Mutating a nanobody against a NifU domain protein

The target was a nitrogen-fixing NifU domain protein from Thermotogota: MTYSEKFKQLFMYPAHANQIDYTHTAEVVYPEHGDRVRIFVKLENFLIKDISFKAIGCPRVIAASEALCRLVNGKNINIALEINEEHIRQEMDFHDKEFKCIMAPVEALKKALSKLENE

Starting nanobody, numbered sequentially rather than by an antibody scheme: EVQLVESGGGLVKPGGSLRLSCAASGFTISSYNLAWFRQAPGKEREFVSAIISAGVTAYVDSVKGRFTISRDNAKNSLYLQMNSLRAEDTAVYYCAAASSSFYGSRYKMYWGQGTLVTVSS

This is the structural model for those sequences.
């Protein structure tokens, strides 16, 4: 598989692959594939002030996690909740429709944001 | 001078294990993204595993759950623990280090000479 330069930059040099001082966090685990993604969010007044991730997985999952962070950092929570598969594919420059693992970071983000109601 | 020297390859039976080592000199590995690649005869060099940062590691699908990448900053070394080896894992394994690029410059990849792993009955 040949990856574009944009994809390679996201995978090899992610800017958001770290832990931050966060208010919300959640993890998604795909045991059969060995992928796991944790999203960290600092949320203030419905604004994503900072976002980051940690992951074990394929290059696709890492690039998708970084792409998500770039798309939603500094945005209102309602924009983050509207992020869909096409948004991620465009940001990571990856169009192979067979790989659904690219949505793992979006699932983790939505899970983290839902925790406001329970804690 | 930047050097990466792999060791630990050899002949092993299917289902067996090997631990590859990559000793780095001329730079400090903690400042670099570290990876293993492999190349089977007649095939293109393919990605195997990488350490991007603390808590961010990557594996190609075919080795997940069997291979583990690690590093030891004090020894300036990168490792690949390979378990449950299969015939299709037969390849020359290369250690690689990628320096961070500034302002979107191309990545600089430094490569070792490779170490041969043969998985055969």

All structures and binding outcomes described here came from computation, and none was measured.

1. The first mutant combined V56I in CDR2 with S99T in CDR3, and it ranked far worse than the starting design. Binder Val56 had nestled among target Ala17, Phe53, Lys54 and Ile62, while the backbone of binder Ser99 had hydrogen-bonded to target Tyr13. The mutant could not be placed reliably on the target. Isoleucine may have overfilled a snug site, although the two mutations were not separated. The starting design remained the incumbent, the best so far.

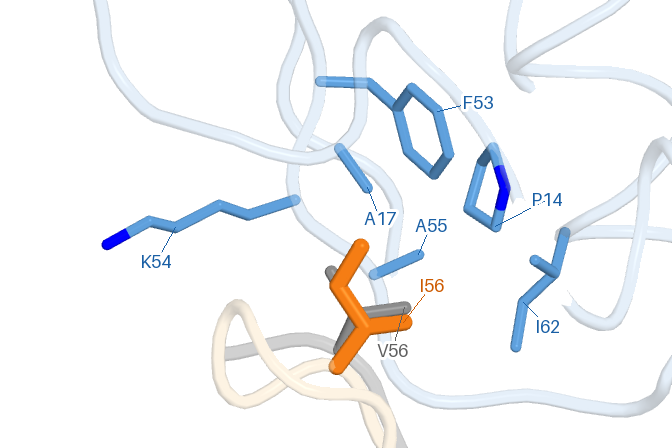
V56I laid onto the starting pose near target Ala17, Phe53, Lys54 and Ile62, with the old side chain gray, the new one orange and target residues blue. Here and below, any dashes link polar atoms that lie close in one sampled model; the description keeps to bonds found in a majority of the models.

2. Y59F, in CDR2, was predicted to be harmless, ranking about level with the incumbent. Binder Tyr59 had formed a backbone-to-backbone hydrogen bond with target Gly57. Phenylalanine kept that bond and also rested against target Ile56, which suggested that the tyrosine hydroxyl contributed little. The mutation was not carried forward.

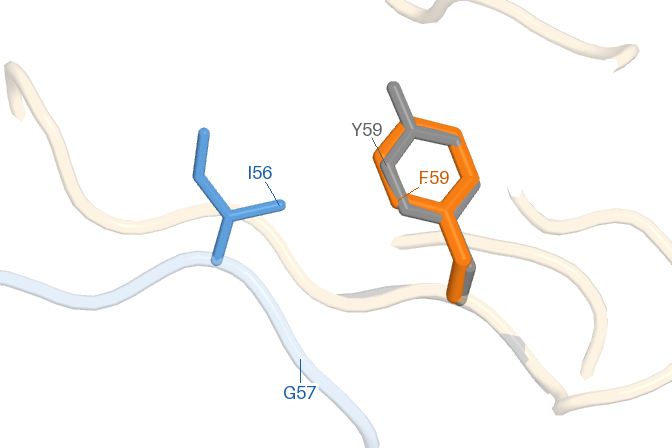
Y59F beside target Ile56 and Gly57.

3. With N33L in CDR1 and Y107D in CDR3, predicted binding was much weaker. Binder Asn33 had hydrogen-bonded to the backbone of target Met12, and binder Tyr107 had lain against target Gln9 and Tyr13. No dependable model of the new complex emerged. A leucine side chain cannot form hydrogen bonds, and aspartate replaces a broad ring with a small charged group, so either could have been responsible. Both were discarded.

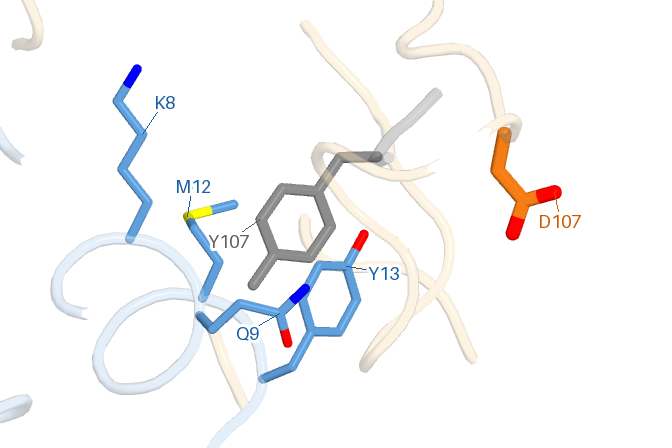
Y107D laid onto the incumbent's pose, with target Lys8, Gln9, Met12 and Tyr13.

4. The N33K mutant was predicted to bind more tightly. In place of the asparagine's hydrogen bond to the target backbone, binder Lys33 lay along target Met12 and Tyr13. Lysine has a long hydrocarbon stem beneath its charge, which probably suited these largely nonpolar neighbors. Elsewhere, the backbone of binder Ala54 gained a hydrogen bond to target Lys54, and binder Lys64 met target Gly57. This mutant became the incumbent.

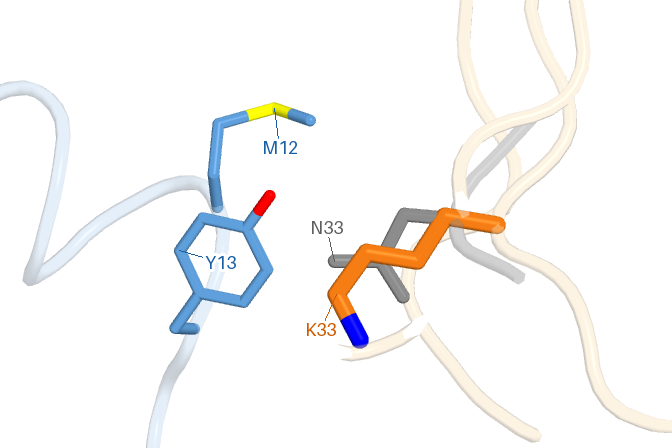
N33K next to target Met12 and Tyr13.

5. Pairing T57L with Y59W in CDR2 was predicted to be very harmful. Binder position 57 kept its backbone hydrogen bonds to target Ala55 and Gly57. Binder Trp59 retained the tyrosine's contact with target Ile56 and its backbone bond to target Gly57, against which it now also pressed. The losses lay nearby: binder Ala54, Val56 and Lys64 lost their contacts with target Lys54, Phe53 and Gly57, respectively. The larger ring may have shifted this stretch of the binder, but neither mutation was tested alone. The incumbent stayed.

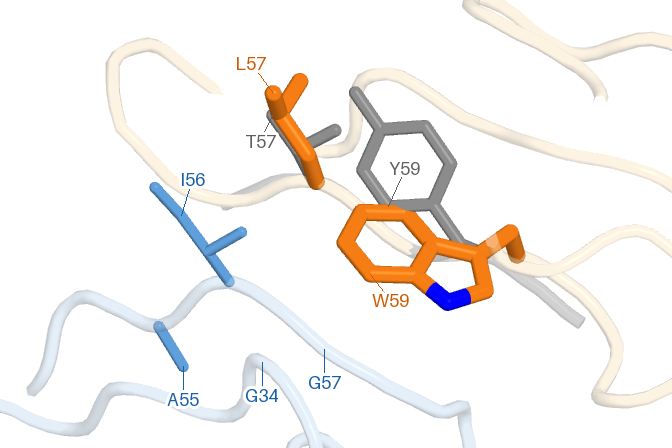
T57L and Y59W with target Gly34, Ala55, Ile56 and Gly57.

6. T57I on its own ranked better. Like threonine, binder Ile57 hydrogen-bonded through its backbone to target Ala55 and Gly57, but it also leaned against target Ile56. Isoleucine keeps threonine's branched shape while offering more nonpolar surface, a plausible advantage beside a hydrophobic residue. Although binder Ile52 lost contact with target Phe11, T57I joined N33K in the incumbent.

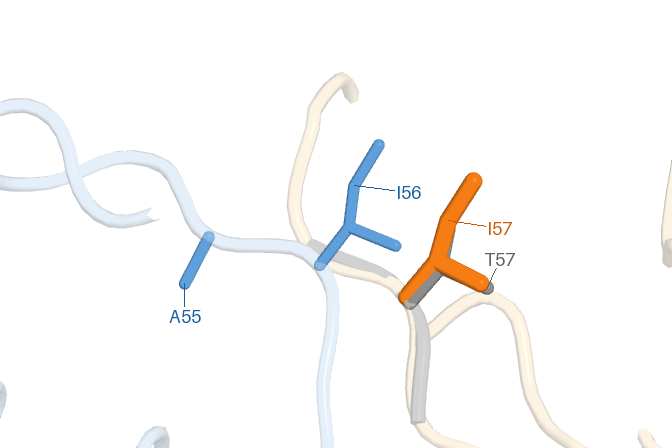
T57I alongside target Ala55 and Ile56.

7. When S53A in CDR2 was combined with F102W in CDR3, predicted binding was stronger. Binder position 53 only grazed target Ala17, whether as serine or alanine. Binder Phe102 had just reached target Tyr13, whereas Trp102 settled against both Gln9 and Tyr13 of the target. Binder Ile52 also regained target Phe11. The broader tryptophan ring offered the more visible explanation, though the gain could not be assigned to either mutation alone. Both were carried forward.

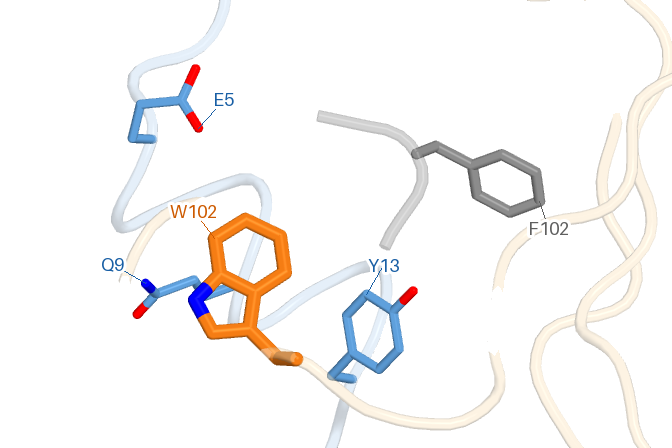
F102W with target Glu5, Gln9 and Tyr13, the earlier binder laid onto the mutant's pose.

8. The mutant carrying K33Y and the CDR3 mutation S105Q was predicted to bind far more weakly. In the incumbent, binder Lys33 both lay along target Met12 and Tyr13 and hydrogen-bonded to the Met12 backbone. Tyrosine kept only a faint contact with that methionine. Binder position 105 traded a glancing contact with target Glu5 for one with target Tyr13, and binder Ile52 lost target Met12 while gaining target Ile62. A rigid ring may have fitted poorly where flexible lysine had lain, although S105Q could have contributed. Neither was kept.

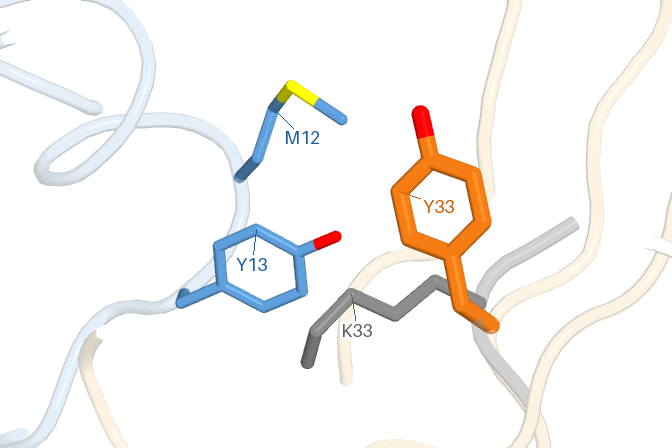
K33Y beside target Met12 and Tyr13.

9. A58Y, a single mutation in CDR2, ranked far worse. The methyl group of binder Ala58 had sat against target Phe11, and with tyrosine there the prediction gave no trustworthy arrangement of the complex. Both neighboring binder residues had been hydrogen-bonded to the target backbone, so there was probably too little room for a large ring. The incumbent kept alanine.

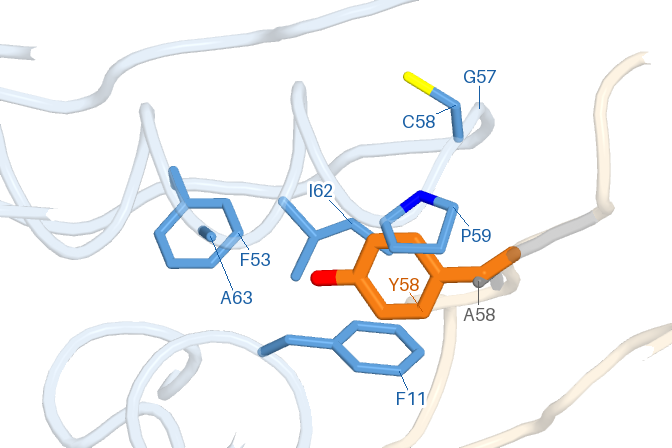
A58Y laid onto the incumbent's pose among target residues including Phe11, Phe53, Pro59 and Ile62.

10. S99A left predicted binding essentially unchanged. The backbone hydrogen bond from binder Ser99 to target Tyr13 gave way to a marginal contact between alanine and the same residue. Apparently neither that bond nor the serine hydroxyl mattered much, a reminder that not every modelled contact carries weight. The incumbent was retained.

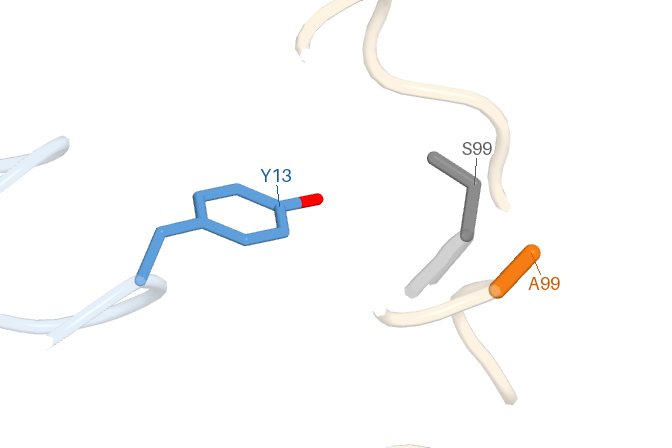
S99A near target Tyr13.

11. The A53D mutant ranked about the same as the incumbent. Binder Ala53 had only brushed target Ala17, and aspartate made fuller contact with it. Any benefit may have been offset by the cost of drawing a charged group partly out of water, or the contact may simply have been unimportant. Alanine stayed.

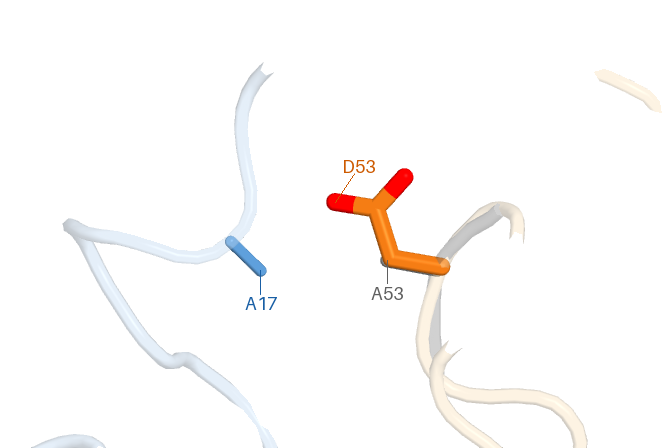
A53D next to target Ala17.

12. In CDR3, A98I was predicted to be harmless but brought no clear gain. Binder Ala98 had been at the edge of contact with target Met12 and Tyr13, while isoleucine rested against the methionine alone. The position seemed to have room for a larger hydrophobic side chain without rewarding it, and the mutation was not adopted.

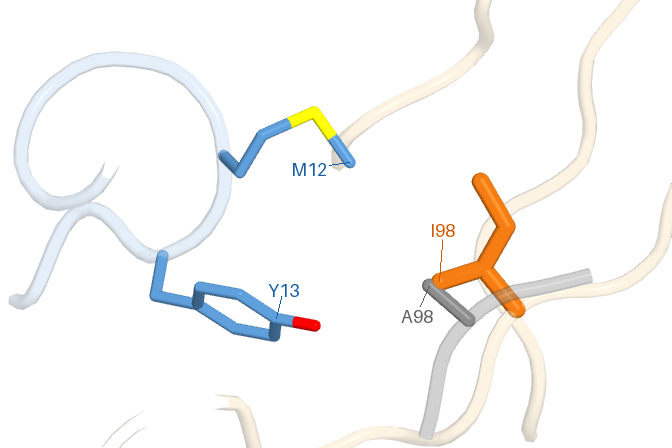
A98I with target Met12 and Tyr13.

13. Together, I52M and V56Y made predicted binding much weaker. Binder Ile52 had fitted against target Phe11, Met12 and Pro14, and binder Val56 against target Phe53, Lys54 and Ile62. The mutant's position on the target was too uncertain to read contacts from. Replacing compact, branched side chains with a longer chain and a bulky ring probably spoiled the fit to this mostly hydrophobic surface, though the share of each was unknown. The incumbent stood.

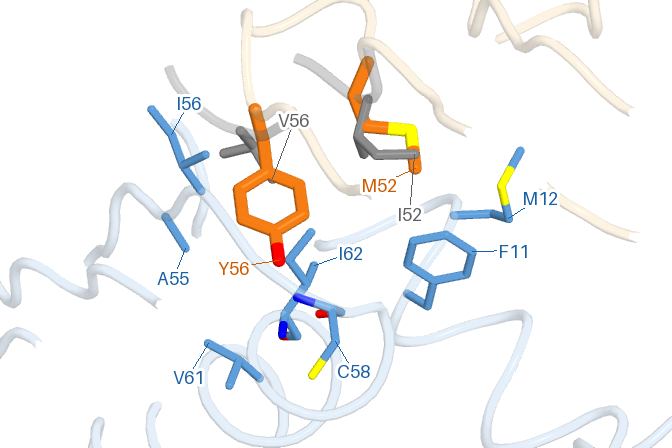
I52M and V56Y laid onto the incumbent's pose, with target residues including Phe11, Met12, Ile56 and Ile62.

14. The combination of L34M in CDR1 and I57L in CDR2 was predicted to be helpful. Binder position 34 had no consistent contact with the target before or after. Binder Leu57 did what isoleucine had done, bonding to the backbone of target Ala55 and Gly57 and touching target Ile56. The contacts therefore did not explain the gain, and both mutations entered the incumbent. Leucine's acceptance here suggested that Y59W had been the more likely problem in mutant 5, although the surrounding sequence differed.

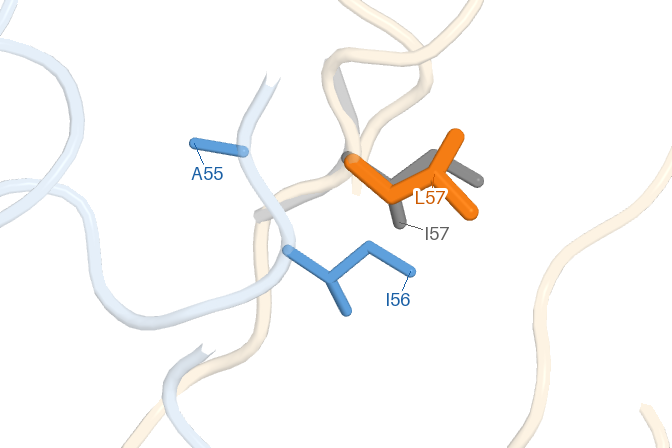
I57L beside target Ala55 and Ile56.

15. A mutant with G55K in CDR2 and S99G in CDR3 ranked far worse. Binder Gly55 had shared a backbone hydrogen bond with target Ala55, and the backbone of binder Ser99 had bonded to target Tyr13. The new complex could not be modelled with confidence. Glycine allows close approaches and backbone angles that lysine may not have matched. Since S99A had been tolerated, suspicion fell mainly on G55K, but glycine at position 99 could also have loosened CDR3. Both were dropped.

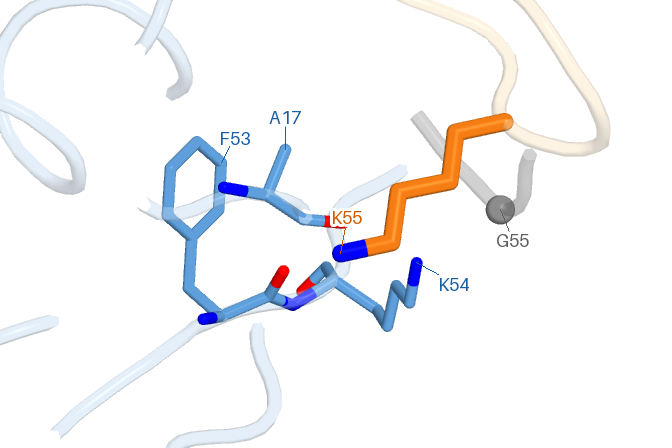
G55K laid onto the incumbent's pose near target Ala17, Phe53 and Lys54.

16. With I52L alone, the nanobody was predicted to bind far more weakly. Binder Ile52 had been seated against target Phe11, Met12 and Pro14, and the leucine mutant found no convincing placement. The two side chains are equal in size and similarly hydrophobic but branch at different carbons, so this site appeared to depend on precise shape. The incumbent kept isoleucine.

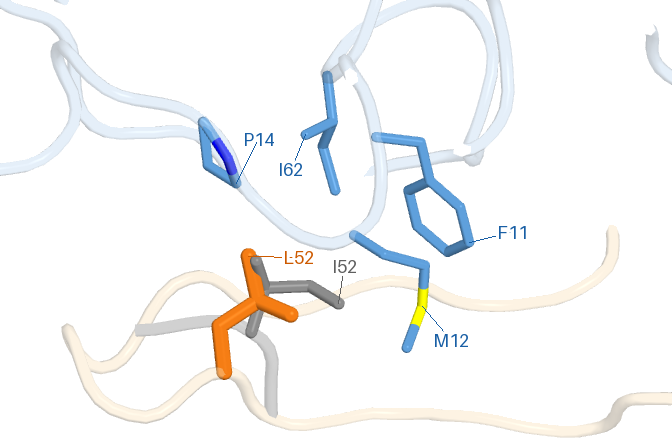
I52L laid onto the incumbent's pose with target Phe11, Met12, Pro14 and Ile62.

The best design overall was mutant 14, which differed from the start by N33K, L34M, S53A, T57L and F102W. It ranked far better than the starting nanobody, and its interface was predicted with confidence.

Final sequence: EVQLVESGGGLVKPGGSLRLSCAASGFTISSYKMAWFRQAPGKEREFVSAIIAAGVLAYVDSVKGRFTISRDNAKNSLYLQMNSLRAEDTAVYYCAAASSSWYGSRYKMYWGQGTLVTVSS

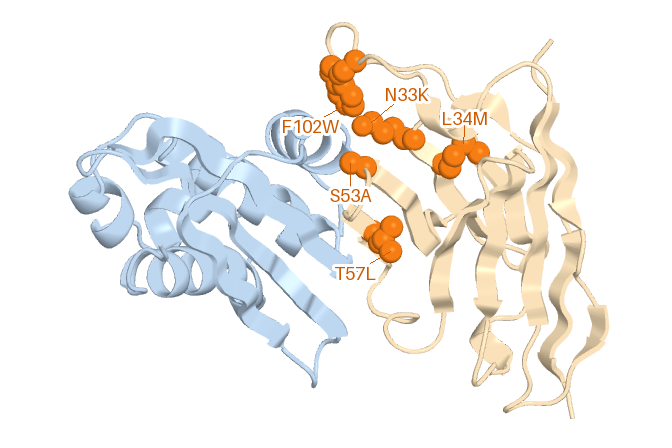
The whole final complex, with the target pale blue, the binder pale orange and the side chains that differ from the start as orange spheres.

Against this target, the predictions favored a binder whose CDR2 paired its backbone, at positions 55, 57 and 59, with target strand residues Ala55 and Gly57. The preferred side chains along that stretch were compact or nonpolar: glycine at 55, valine at 56 against target Phe53, Lys54 and Ile62, isoleucine or leucine at 57 against target Ile56, and alanine at 58 against target Phe11. Either tyrosine or phenylalanine served at binder position 59.

On the target surface from Gln9 to Pro14, the predictions favored isoleucine at binder position 52 and a long, flexible lysine at 33. Tryptophan at 102 lay against target Gln9 and Tyr13, though it was only introduced together with S53A. The framework supplied further modelled contacts that no mutation tested. Binder Phe47 met target Phe11 and Pro59, and binder Asp61 and Lys64 formed salt bridges with target Arg60 and Asp35, respectively, although that lysine also sat near the like charge of the arginine.

Binder positions 53, 98 and 99 accepted the single mutations tried with little predicted effect. The clearest things to avoid were leucine at 52 and tyrosine at 58. Double mutants argued, less directly, against larger residues at 55 and 56, tryptophan at 59, leucine or tyrosine at 33, and aspartate at 107. Overall, the predictions favored added nonpolar contact around target Tyr13 and Ile56, provided that the close fit of CDR2 was preserved.